# A nanobody against a ketosteroid isomerase-like protein

The surface this nanobody covers combines a short helical stretch, neighbouring loops and strands bearing aromatic and charged side chains. It belongs to a ketosteroid isomerase-like protein from Actinomycetes. All structures and binding outcomes here come from computation, not measurement.

Target sequence: MDAPTAIRKICDAWIAGDNSRIAELFAEDGIFVDPLHERTLTGPADILTTNQPGVDALTEVTIELHHLLGTGDLALAEGRMSAKIVANGALMDFEFAMVAETRDGLISRLTEYFDTAPLH

Starting nanobody: QVQLVESGGGLVQAGGSLRLSCTASGRTSSIDIVAWFRQAPGKEREFLATVTWSDGSTYYMDSVKGRFTISRDKGKNTVYLQMDSLKPEDTAVYYCTAIDFRNPSLAYWGQGTQVTVSS

In silico complex, binder last:
Amino acid sequence: MDAPTAIRKICDAWIAGDNSRIAELFAEDGIFVDPLHERTLTGPADILTTNQPGVDALTEVTIELHHLLGTGDLALAEGRMSAKIVANGALMDFEFAMVAETRDGLISRLTEYFDTAPLH
Amino acid sequence: QVQLVESGGGLVQAGGSLRLSCTASGRTSSIDIVAWFRQAPGKEREFLATVTWSDGSTYYMDSVKGRFTISRDKGKNTVYLQMDSLKPEDTAVYYCTAIDFRNPSLAYWGQGTQVTVSS
């Protein structure tokens, strides 16, 4: 699995609401990084646990990739995600970017950037 | 960062009630959703209920609908799970979680509180 394919599989798993498919893409020492919130998760178990509440709180997830660039073991994507909150049906919608690095067919590093305008 | 601390767990007989609390601290203004999960021994974590921070809207899984009530008190930065008509199969560690929609991939988790329901 190369890095561009890894990004597409992450998006497909979010759309399907299948968090175990996200975690399985990571190497045992693979890291998931959110630089804005200064959080780093290591390994499939940590990622599965931390990501699960978001997967359960959202439905009707769509993801549109505006750009997906890279080849081999490095890729960058930017896109837009929209979803409905299960509790009230309200729409949420944000732009994001991600950078994926792979090693031996698994993700060694995934960095995610989300629109932070409401945080300022 | 957001820190979550659960309390209110304990031992209760079947048919009894408990109220769990989850108090948030830190960057609490960024919280959009709070949810409760549980994990029974040897089982996967189970999503139970969620409350939307802004308007108090709730959603319940069928397994707890009608018996459990989630609510929040914004002034105290606290979410509650009222559990009524408890059954032995409700025995689990109960966790609260918080989600910021600006990063829905990275929820915050509390340490959990044990609930044990004896027959």

Residues are numbered sequentially along each chain, without an antibody scheme. Every replacement is in the nanobody, and each variant is compared with the reference, the best design so far, which is initially the starting sequence.

## Variant 1

What follows from changing threonine 58 to valine, phenylalanine 101 to tyrosine and tyrosine 108 to proline?

The modelled interface deteriorates sharply, and the nanobody cannot be placed reliably. In the reference, CDR2's Thr58 grazes target Ala87, while CDR3's Phe101 rests on target Ile85 and Met92 and Tyr108 on target Arg39. A hydroxyl in a greasy patch or a proline constraining the loop could each be costly.

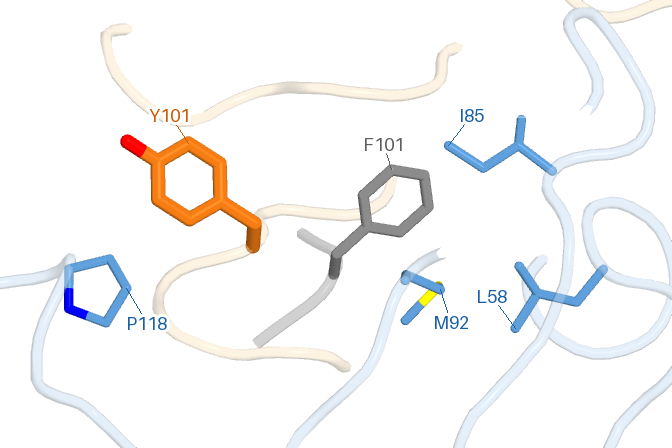
Phenylalanine 101 to tyrosine, overlaid on the reference pose near target Leu58, Ile85 and Met92, with the old side chain gray, the new one orange and target residues blue. The close-ups each come from a single predicted structure, whose polar contacts are dashed; a bond that most other predictions lack is treated as absent in the text.

## Variant 2

How does asparagine 103 to valine fare?

Predicted affinity is much lower, with no dependable binding position. Asn103, in CDR3, hydrogen-bonds to target Asp34 and lies against Phe114. Valine cannot make that bond, which may matter in this sequence background.

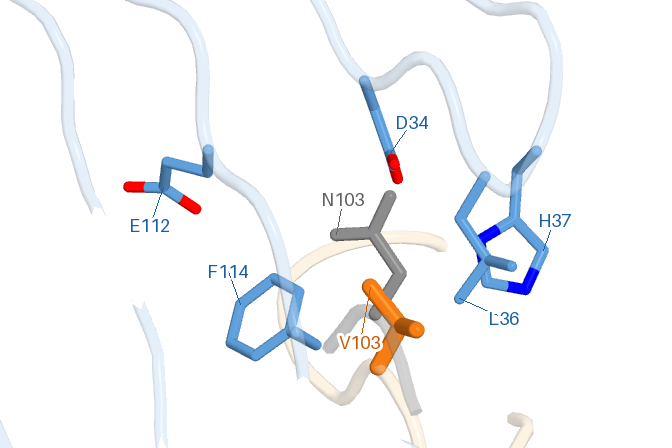
Asparagine 103 to valine, with target Asp34, His37 and Phe114.

## Variant 3

What about asparagine 103 to phenylalanine together with tyrosine 108 to phenylalanine?

The pair is predicted to impair binding severely, leaving the complex uncertain. Position 103 gives up the amide that bonds to target Asp34 and gains considerable bulk, while the ring beside target Arg39 loses its hydroxyl. Their effects cannot be separated.

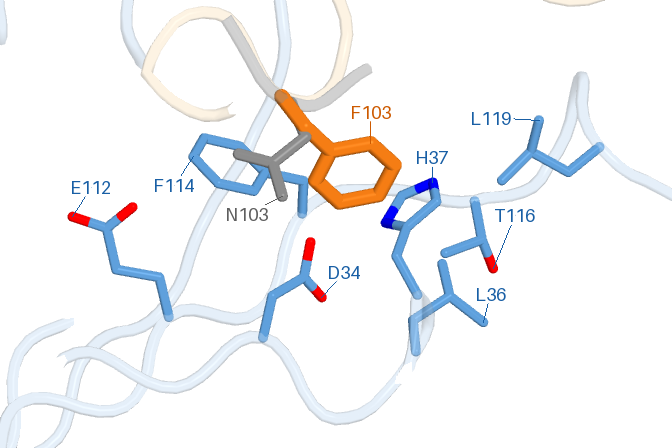
Asparagine 103 to phenylalanine, overlaid on the reference pose near target Asp34, His37 and Phe114.

## Variant 4

What is the effect of tyrosine 59 to phenylalanine and isoleucine 99 to leucine?

The modelled interface deteriorates, and no trustworthy arrangement emerges. Tyr59 in CDR2 covers target Val86 and Ala87, and Ile99 in CDR3 meets target Pro53. Both replacements preserve nonpolar surface, so the tyrosine's hydroxyl or the isoleucine's branching may matter, though the contacts do not say which.

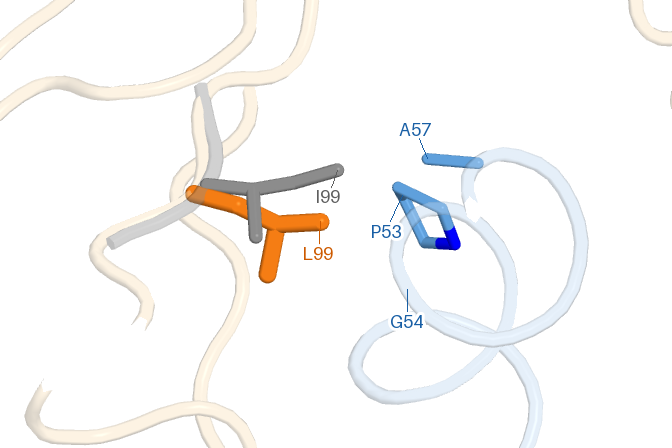
Isoleucine 99 to leucine, overlaid on the reference pose beside target Pro53, Gly54 and Ala57.

## Variant 5

Where do tyrosine 59 to glutamate and arginine 102 to phenylalanine lead?

Predicted affinity falls a long way, and the model settles on no clear placement. Glutamate offers a charge where Tyr59's ring covers the nonpolar target residues Val86 and Ala87, a plausible mismatch. Arg102 in CDR3 only brushes target Phe114 and Thr116, but losing it may also contribute.

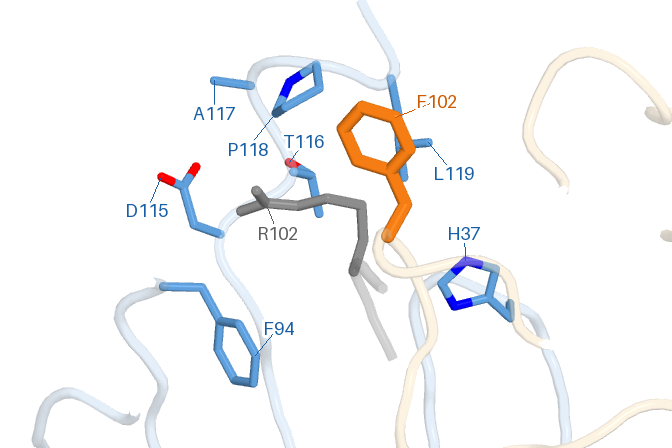
Arginine 102 to phenylalanine, overlaid on the reference pose near target Phe94, Asp115 and Thr116.

## Variant 6

What happens with isoleucine 33 to alanine, phenylalanine 101 to glutamate and leucine 106 to serine?

Together they are predicted to impair binding greatly, and the docking becomes unreliable. Ile33 in CDR1 meets target Ala57 and Ile85, and Phe101 meets Ile85 and Met92. CDR3's Leu106 nestles among target Phe32, Asp34, Arg39, Leu41 and Thr50. All these replacements remove hydrophobic surface, a likely shared cause.

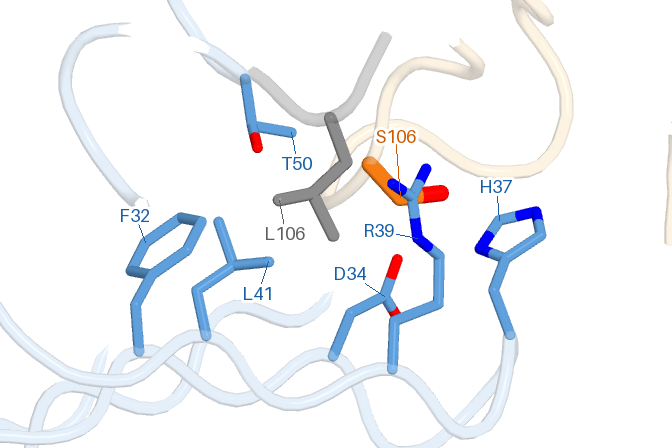
Leucine 106 to serine, overlaid on the reference pose among target Phe32, Arg39 and Leu41.

## Variant 7

What does isoleucine 33 to glutamate do?

Predicted affinity is essentially unchanged. Glutamate only skims target Ala57, Ile85 and Ala87. The nanobody loses hydrogen bonds from Gln1 to target His37 and from Asp55 to target Asn88, but its Thr52 now meets Asn88 and its Phe101 reaches Ala57. Close contact at position 33 appears dispensable.

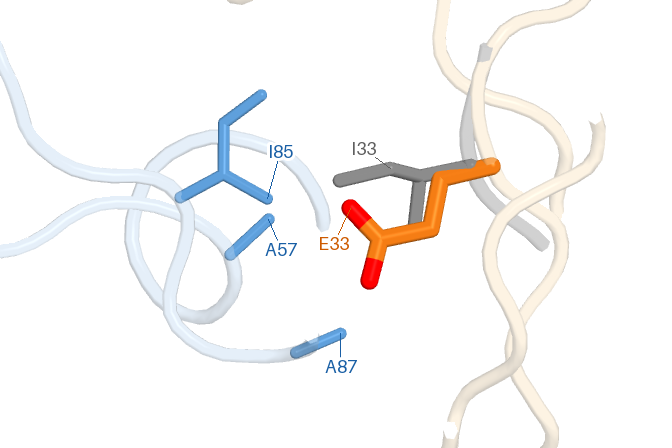
Isoleucine 33 to glutamate, with target Ala57, Ile85 and Ala87.

## Variant 8

How does the design respond to proline 104 to isoleucine?

The modelled interface deteriorates badly, and the nanobody's location is left in doubt. Pro104 in CDR3 sits in a hydrophobic hollow formed by target Leu58, Phe94 and Phe114. Isoleucine is also nonpolar, so proline's compact shape or its restraint of the backbone probably matters.

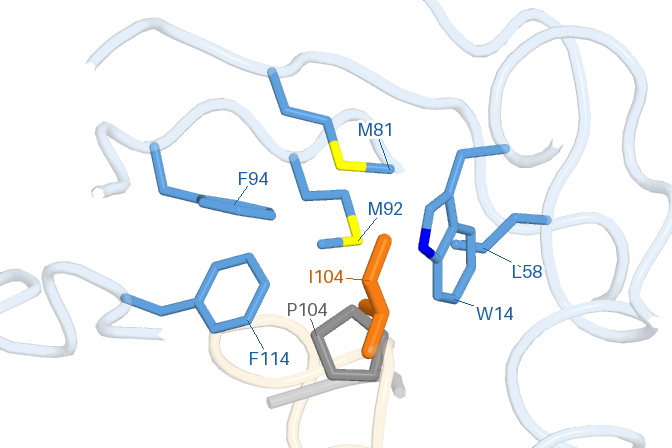
Proline 104 to isoleucine, among target Trp14, Leu58, Phe94 and Phe114.

## Variant 9

What comes of valine 34 to methionine and phenylalanine 101 to leucine?

Predicted affinity is much higher, and this variant becomes the reference, carrying both replacements forward. Leu101 keeps the contacts with target Ile85 and Met92, and position 34 in CDR1 has no persistent target contact before or after. These contacts do not explain the gain. Leucine may fit the patch more comfortably, or methionine may support the loops from within the nanobody.

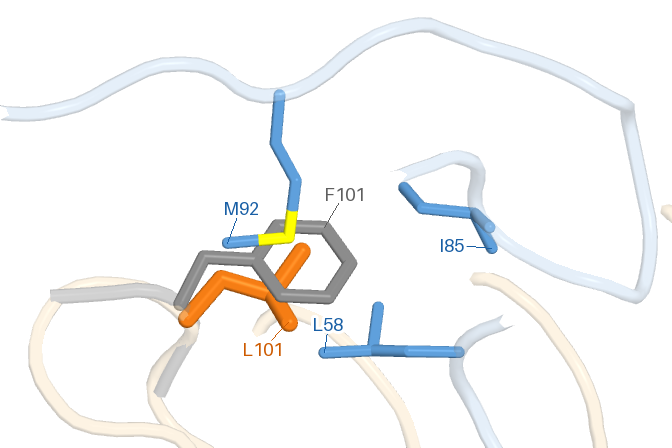
Phenylalanine 101 to leucine, with target Leu58, Ile85 and Met92.

## Variant 10

What is the result of proline 104 to glycine?

This is predicted to impair binding heavily. Pro104 now lies against target Trp14 as well as Leu58, Phe94 and Phe114, whereas glycine merely grazes Asn51 and Phe114. The nanobody's Asn103 switches its hydrogen bond from target Asp34 to His37, and its Ser105 leaves target Phe32. As with isoleucine, losing the ring seems to cost both fit and loop shape.

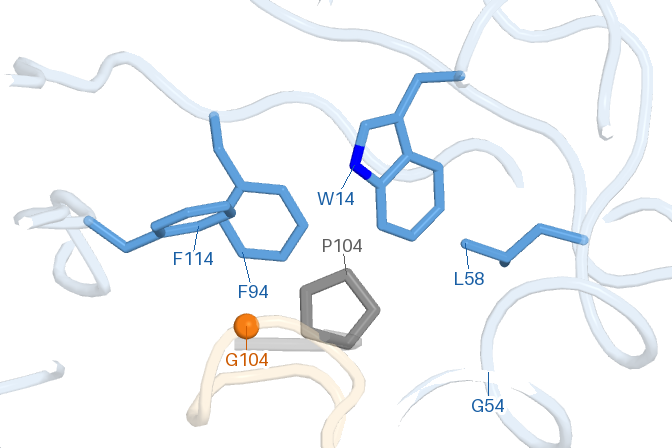
Proline 104 to glycine, with target Trp14, Leu58, Phe94 and Phe114.

## Variant 11

How do aspartate 32 to asparagine, proline 104 to asparagine and serine 105 to glycine work out?

The modelled interface deteriorates greatly as the nanobody shifts. Position 104 leaves the hollow, and position 105 loses serine's contact with target Phe32 and hydrogen bond to target Glu112. CDR1 position 32 makes no lasting contact in either form. Losing the proline could suffice, although it is not isolated here.

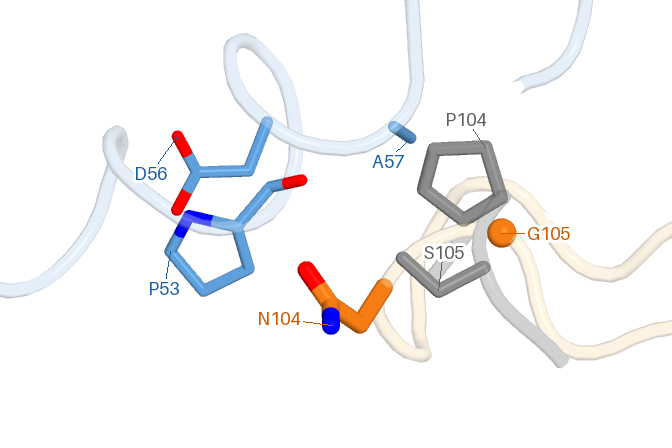
Proline 104 to asparagine and serine 105 to glycine, with the earlier nanobody overlaid on the new pose near target Pro53, Asp56 and Ala57.

## Variant 12

What follows from threonine 50 to isoleucine, leucine 106 to valine and alanine 107 to glutamate?

Predicted affinity is far lower, with no credible placement. The nanobody's Thr50, in CDR2, only brushes target Val86 and Ala87. Leu106 and Ala107 are more closely engaged: both backbones hydrogen-bond to target Arg39, and Ala107's also bonds to the backbone of target Thr50. A shorter residue at 106 or a larger, charged one at 107 could disturb this close approach.

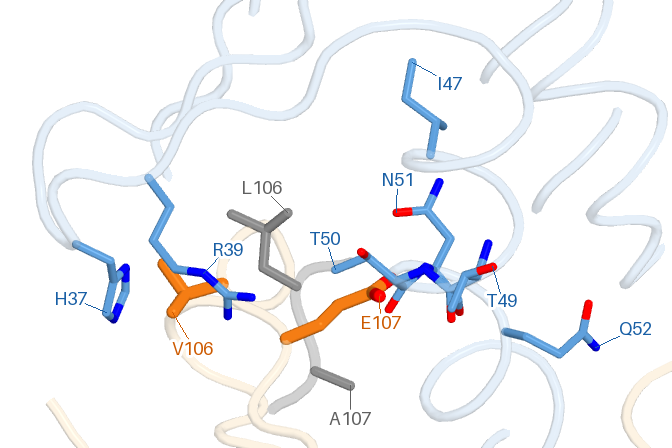
Leucine 106 to valine and alanine 107 to glutamate, overlaid on the reference pose near target Arg39, Thr50 and Asn51.

## Variant 13

What happens with tyrosine 59 to arginine, proline 104 to arginine and tyrosine 108 to histidine?

The combination is predicted to impair binding severely, and the geometry is unresolved. Arginines replace residues that face nonpolar target surfaces, Val86 and Ala87 for position 59 and the hollow for 104. Histidine offers target Arg39 a smaller ring. Any of these could contribute.

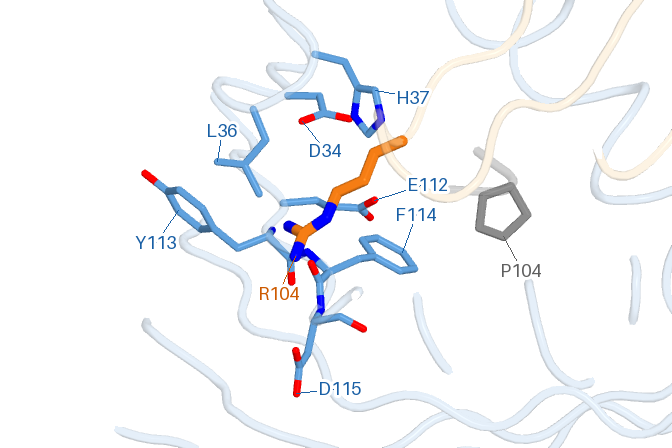
Proline 104 to arginine, overlaid on the reference pose near target Asp34, Glu112 and Phe114.

## Variant 14

What do aspartate 55 to tyrosine, serine 57 to glutamate and leucine 106 to tyrosine produce?

The modelled interface deteriorates steeply, with the nanobody bound in another orientation. CDR2's Asp55 and Ser57 normally engage target Asn88, but their replacements lie against target Asp115. Glu57 forms a salt bridge with target Arg80 while sitting close to the like charges of Glu95 and Asp115. Tyr106 just grazes target Ala87, perhaps being too large for the leucine's niche.

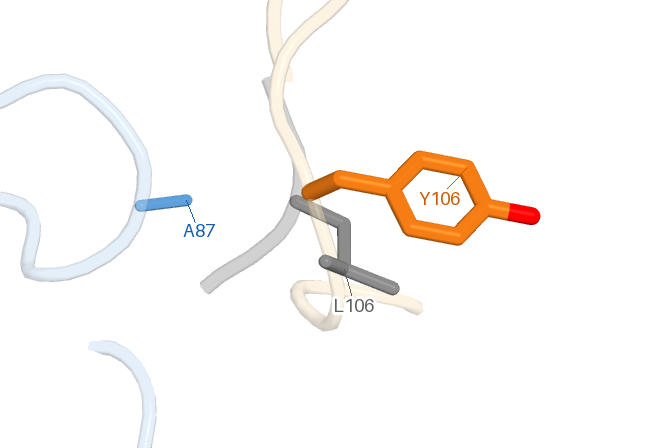
Leucine 106 to tyrosine, with the earlier nanobody overlaid on the new pose near target Ala87.

## Variant 15

How does asparagine 103 to valine fare on the current reference?

The modelled interface improves, and Val103 is carried forward in a new reference. Valine gives up the hydrogen bond to target Asp34, keeps Phe114 and adds His37. The nanobody's Ser105 gains a backbone hydrogen bond to target Asn51, while Ile33 and Leu106 lose touch with target Ile85 and Thr50, respectively.

The same replacement was strongly unfavorable in variant 2, which lacked Met34 and Leu101. One or both may steady the complex enough for nonpolar contact to substitute for the hydrogen bond.

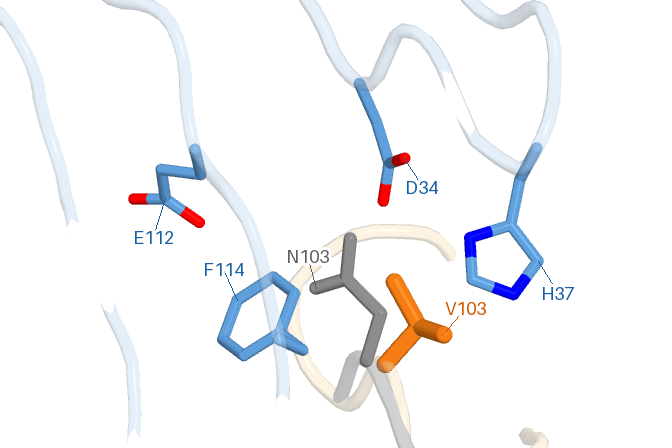
Asparagine 103 to valine, with target Asp34, His37 and Phe114.

## Variant 16

Where do serine 57 to arginine, isoleucine 99 to valine and serine 105 to asparagine lead?

Predicted affinity drops sharply, and the nanobody adopts a different position. Residue 57 leaves target Ala87 and Asn88 for Phe94, close to the like-charged Arg80. Residue 99 moves from target Pro53 to Ile85 and Asn88, and residue 105 loses target Phe32 and Asn51. Enlarging either serine may be responsible, but the relocation obscures individual effects.

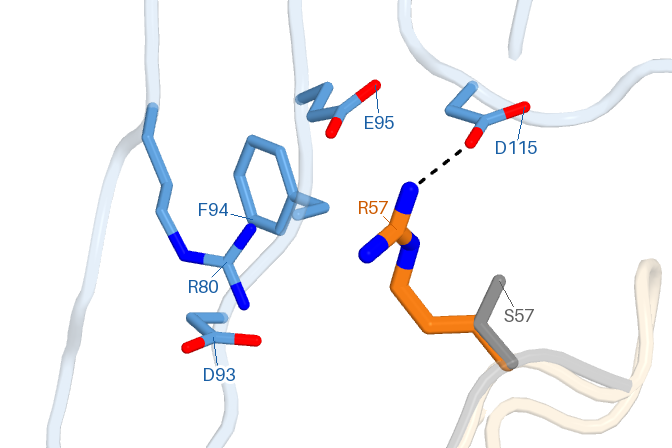
Serine 57 to arginine, with the earlier nanobody overlaid on the new pose near target Arg80, Phe94 and Glu95.

## Variant 17

What does threonine 50 to valine do?

The modelled interface holds about level, so the reference stays. The similarly shaped side chains both skim target Val86 and Ala87, suggesting that the hydroxyl contributes little. The nanobody's Leu101 gains contact with target Leu58 without evident benefit.

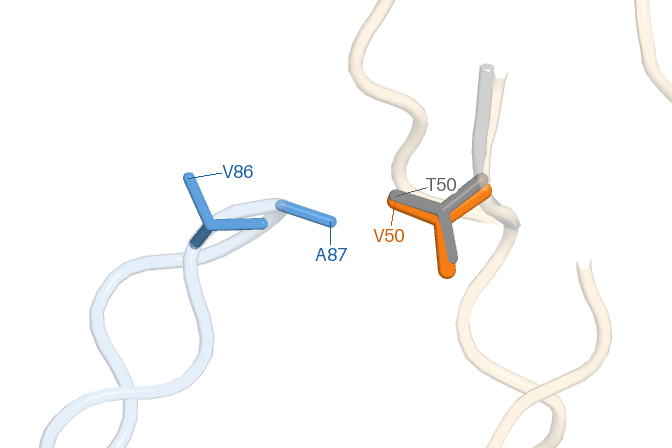
Threonine 50 to valine, with target Val86 and Ala87.

## Variant 18

What is the effect of isoleucine 33 to valine, threonine 50 to valine and isoleucine 99 to valine?

The set is predicted to improve binding, and all three replacements are kept. Val99 meets target Gly54 as well as Pro53, Val33 loosens its contact with target Ala57, and Val50 remains peripheral. The nanobody's Thr52, Leu101 and Arg102 gain contacts with target Asn88, Leu58 and Met92, respectively.

Smaller side chains may let the loops settle closer. Since Val50 alone made little difference, the gain probably involves position 33, position 99 or the combination.

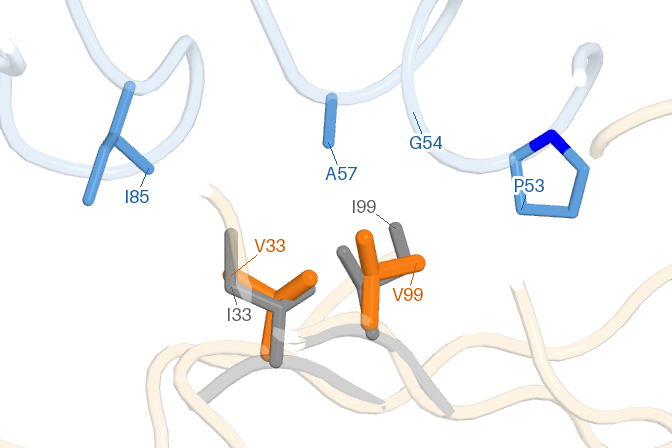
Isoleucine 99 to valine and isoleucine 33 to valine, with target Pro53, Gly54, Ala57 and Ile85.

## The resulting design

Variant 18 is the best overall, with a confidently modelled interface and much higher predicted affinity than the start. It carries Val33, Met34, Val50, Val99, Leu101 and Val103.

Final nanobody: QVQLVESGGGLVQAGGSLRLSCTASGRTSSIDVMAWFRQAPGKEREFLAVVTWSDGSTYYMDSVKGRFTISRDKGKNTVYLQMDSLKPEDTAVYYCTAVDLRVPSLAYWGQGTQVTVSS

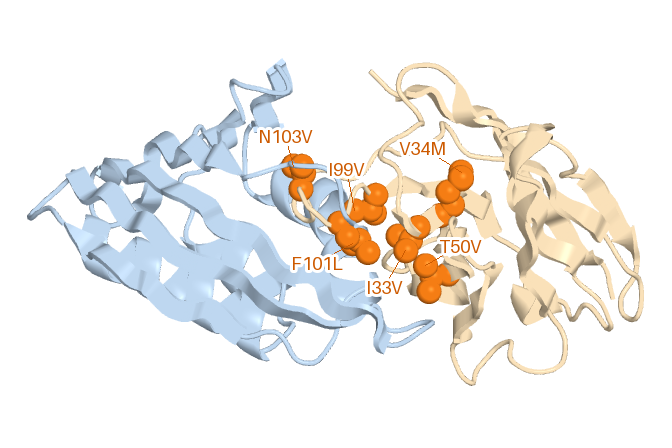
The whole final complex, with the target pale blue, the nanobody pale orange and side chains that differ from the start as orange spheres.

## What this target wants

The predictions favor a closely fitted CDR3 built around Pro104, which finally sits against target Trp14, Met81 and Phe94. They favor leucine at 106 beside target Phe32 and Leu41, with small neighbours: Ser105 bonds to target Glu112 and Asn51, and Ala107 to Arg39 and the backbone of Thr50. Arg102 adds a salt bridge to target Asp115.

Modest aliphatic side chains appear to suit the nearby surfaces: Val99 over target Pro53 and Gly54, Leu101 against Leu58, Ile85 and Met92, and Val103 beside His37 and Phe114. Val103 is favored only in the background containing Met34 and Leu101.

Around this core, the nanobody's Asp55, Ser57 and Tyr59 cover the target loop from Val86 to Asn88, its Tyr108 lies along target Arg39, and its framework Phe37, Phe47 and Trp109 meet the helical stretch. Nanobody positions 33 and 50 tolerate some variation.

The predictions argue most directly against replacing Pro104. They also discourage resizing Leu106, enlarging the serines at 57 and 105, and putting charge at 59, 101 or 107, although those changes were tested only alongside others.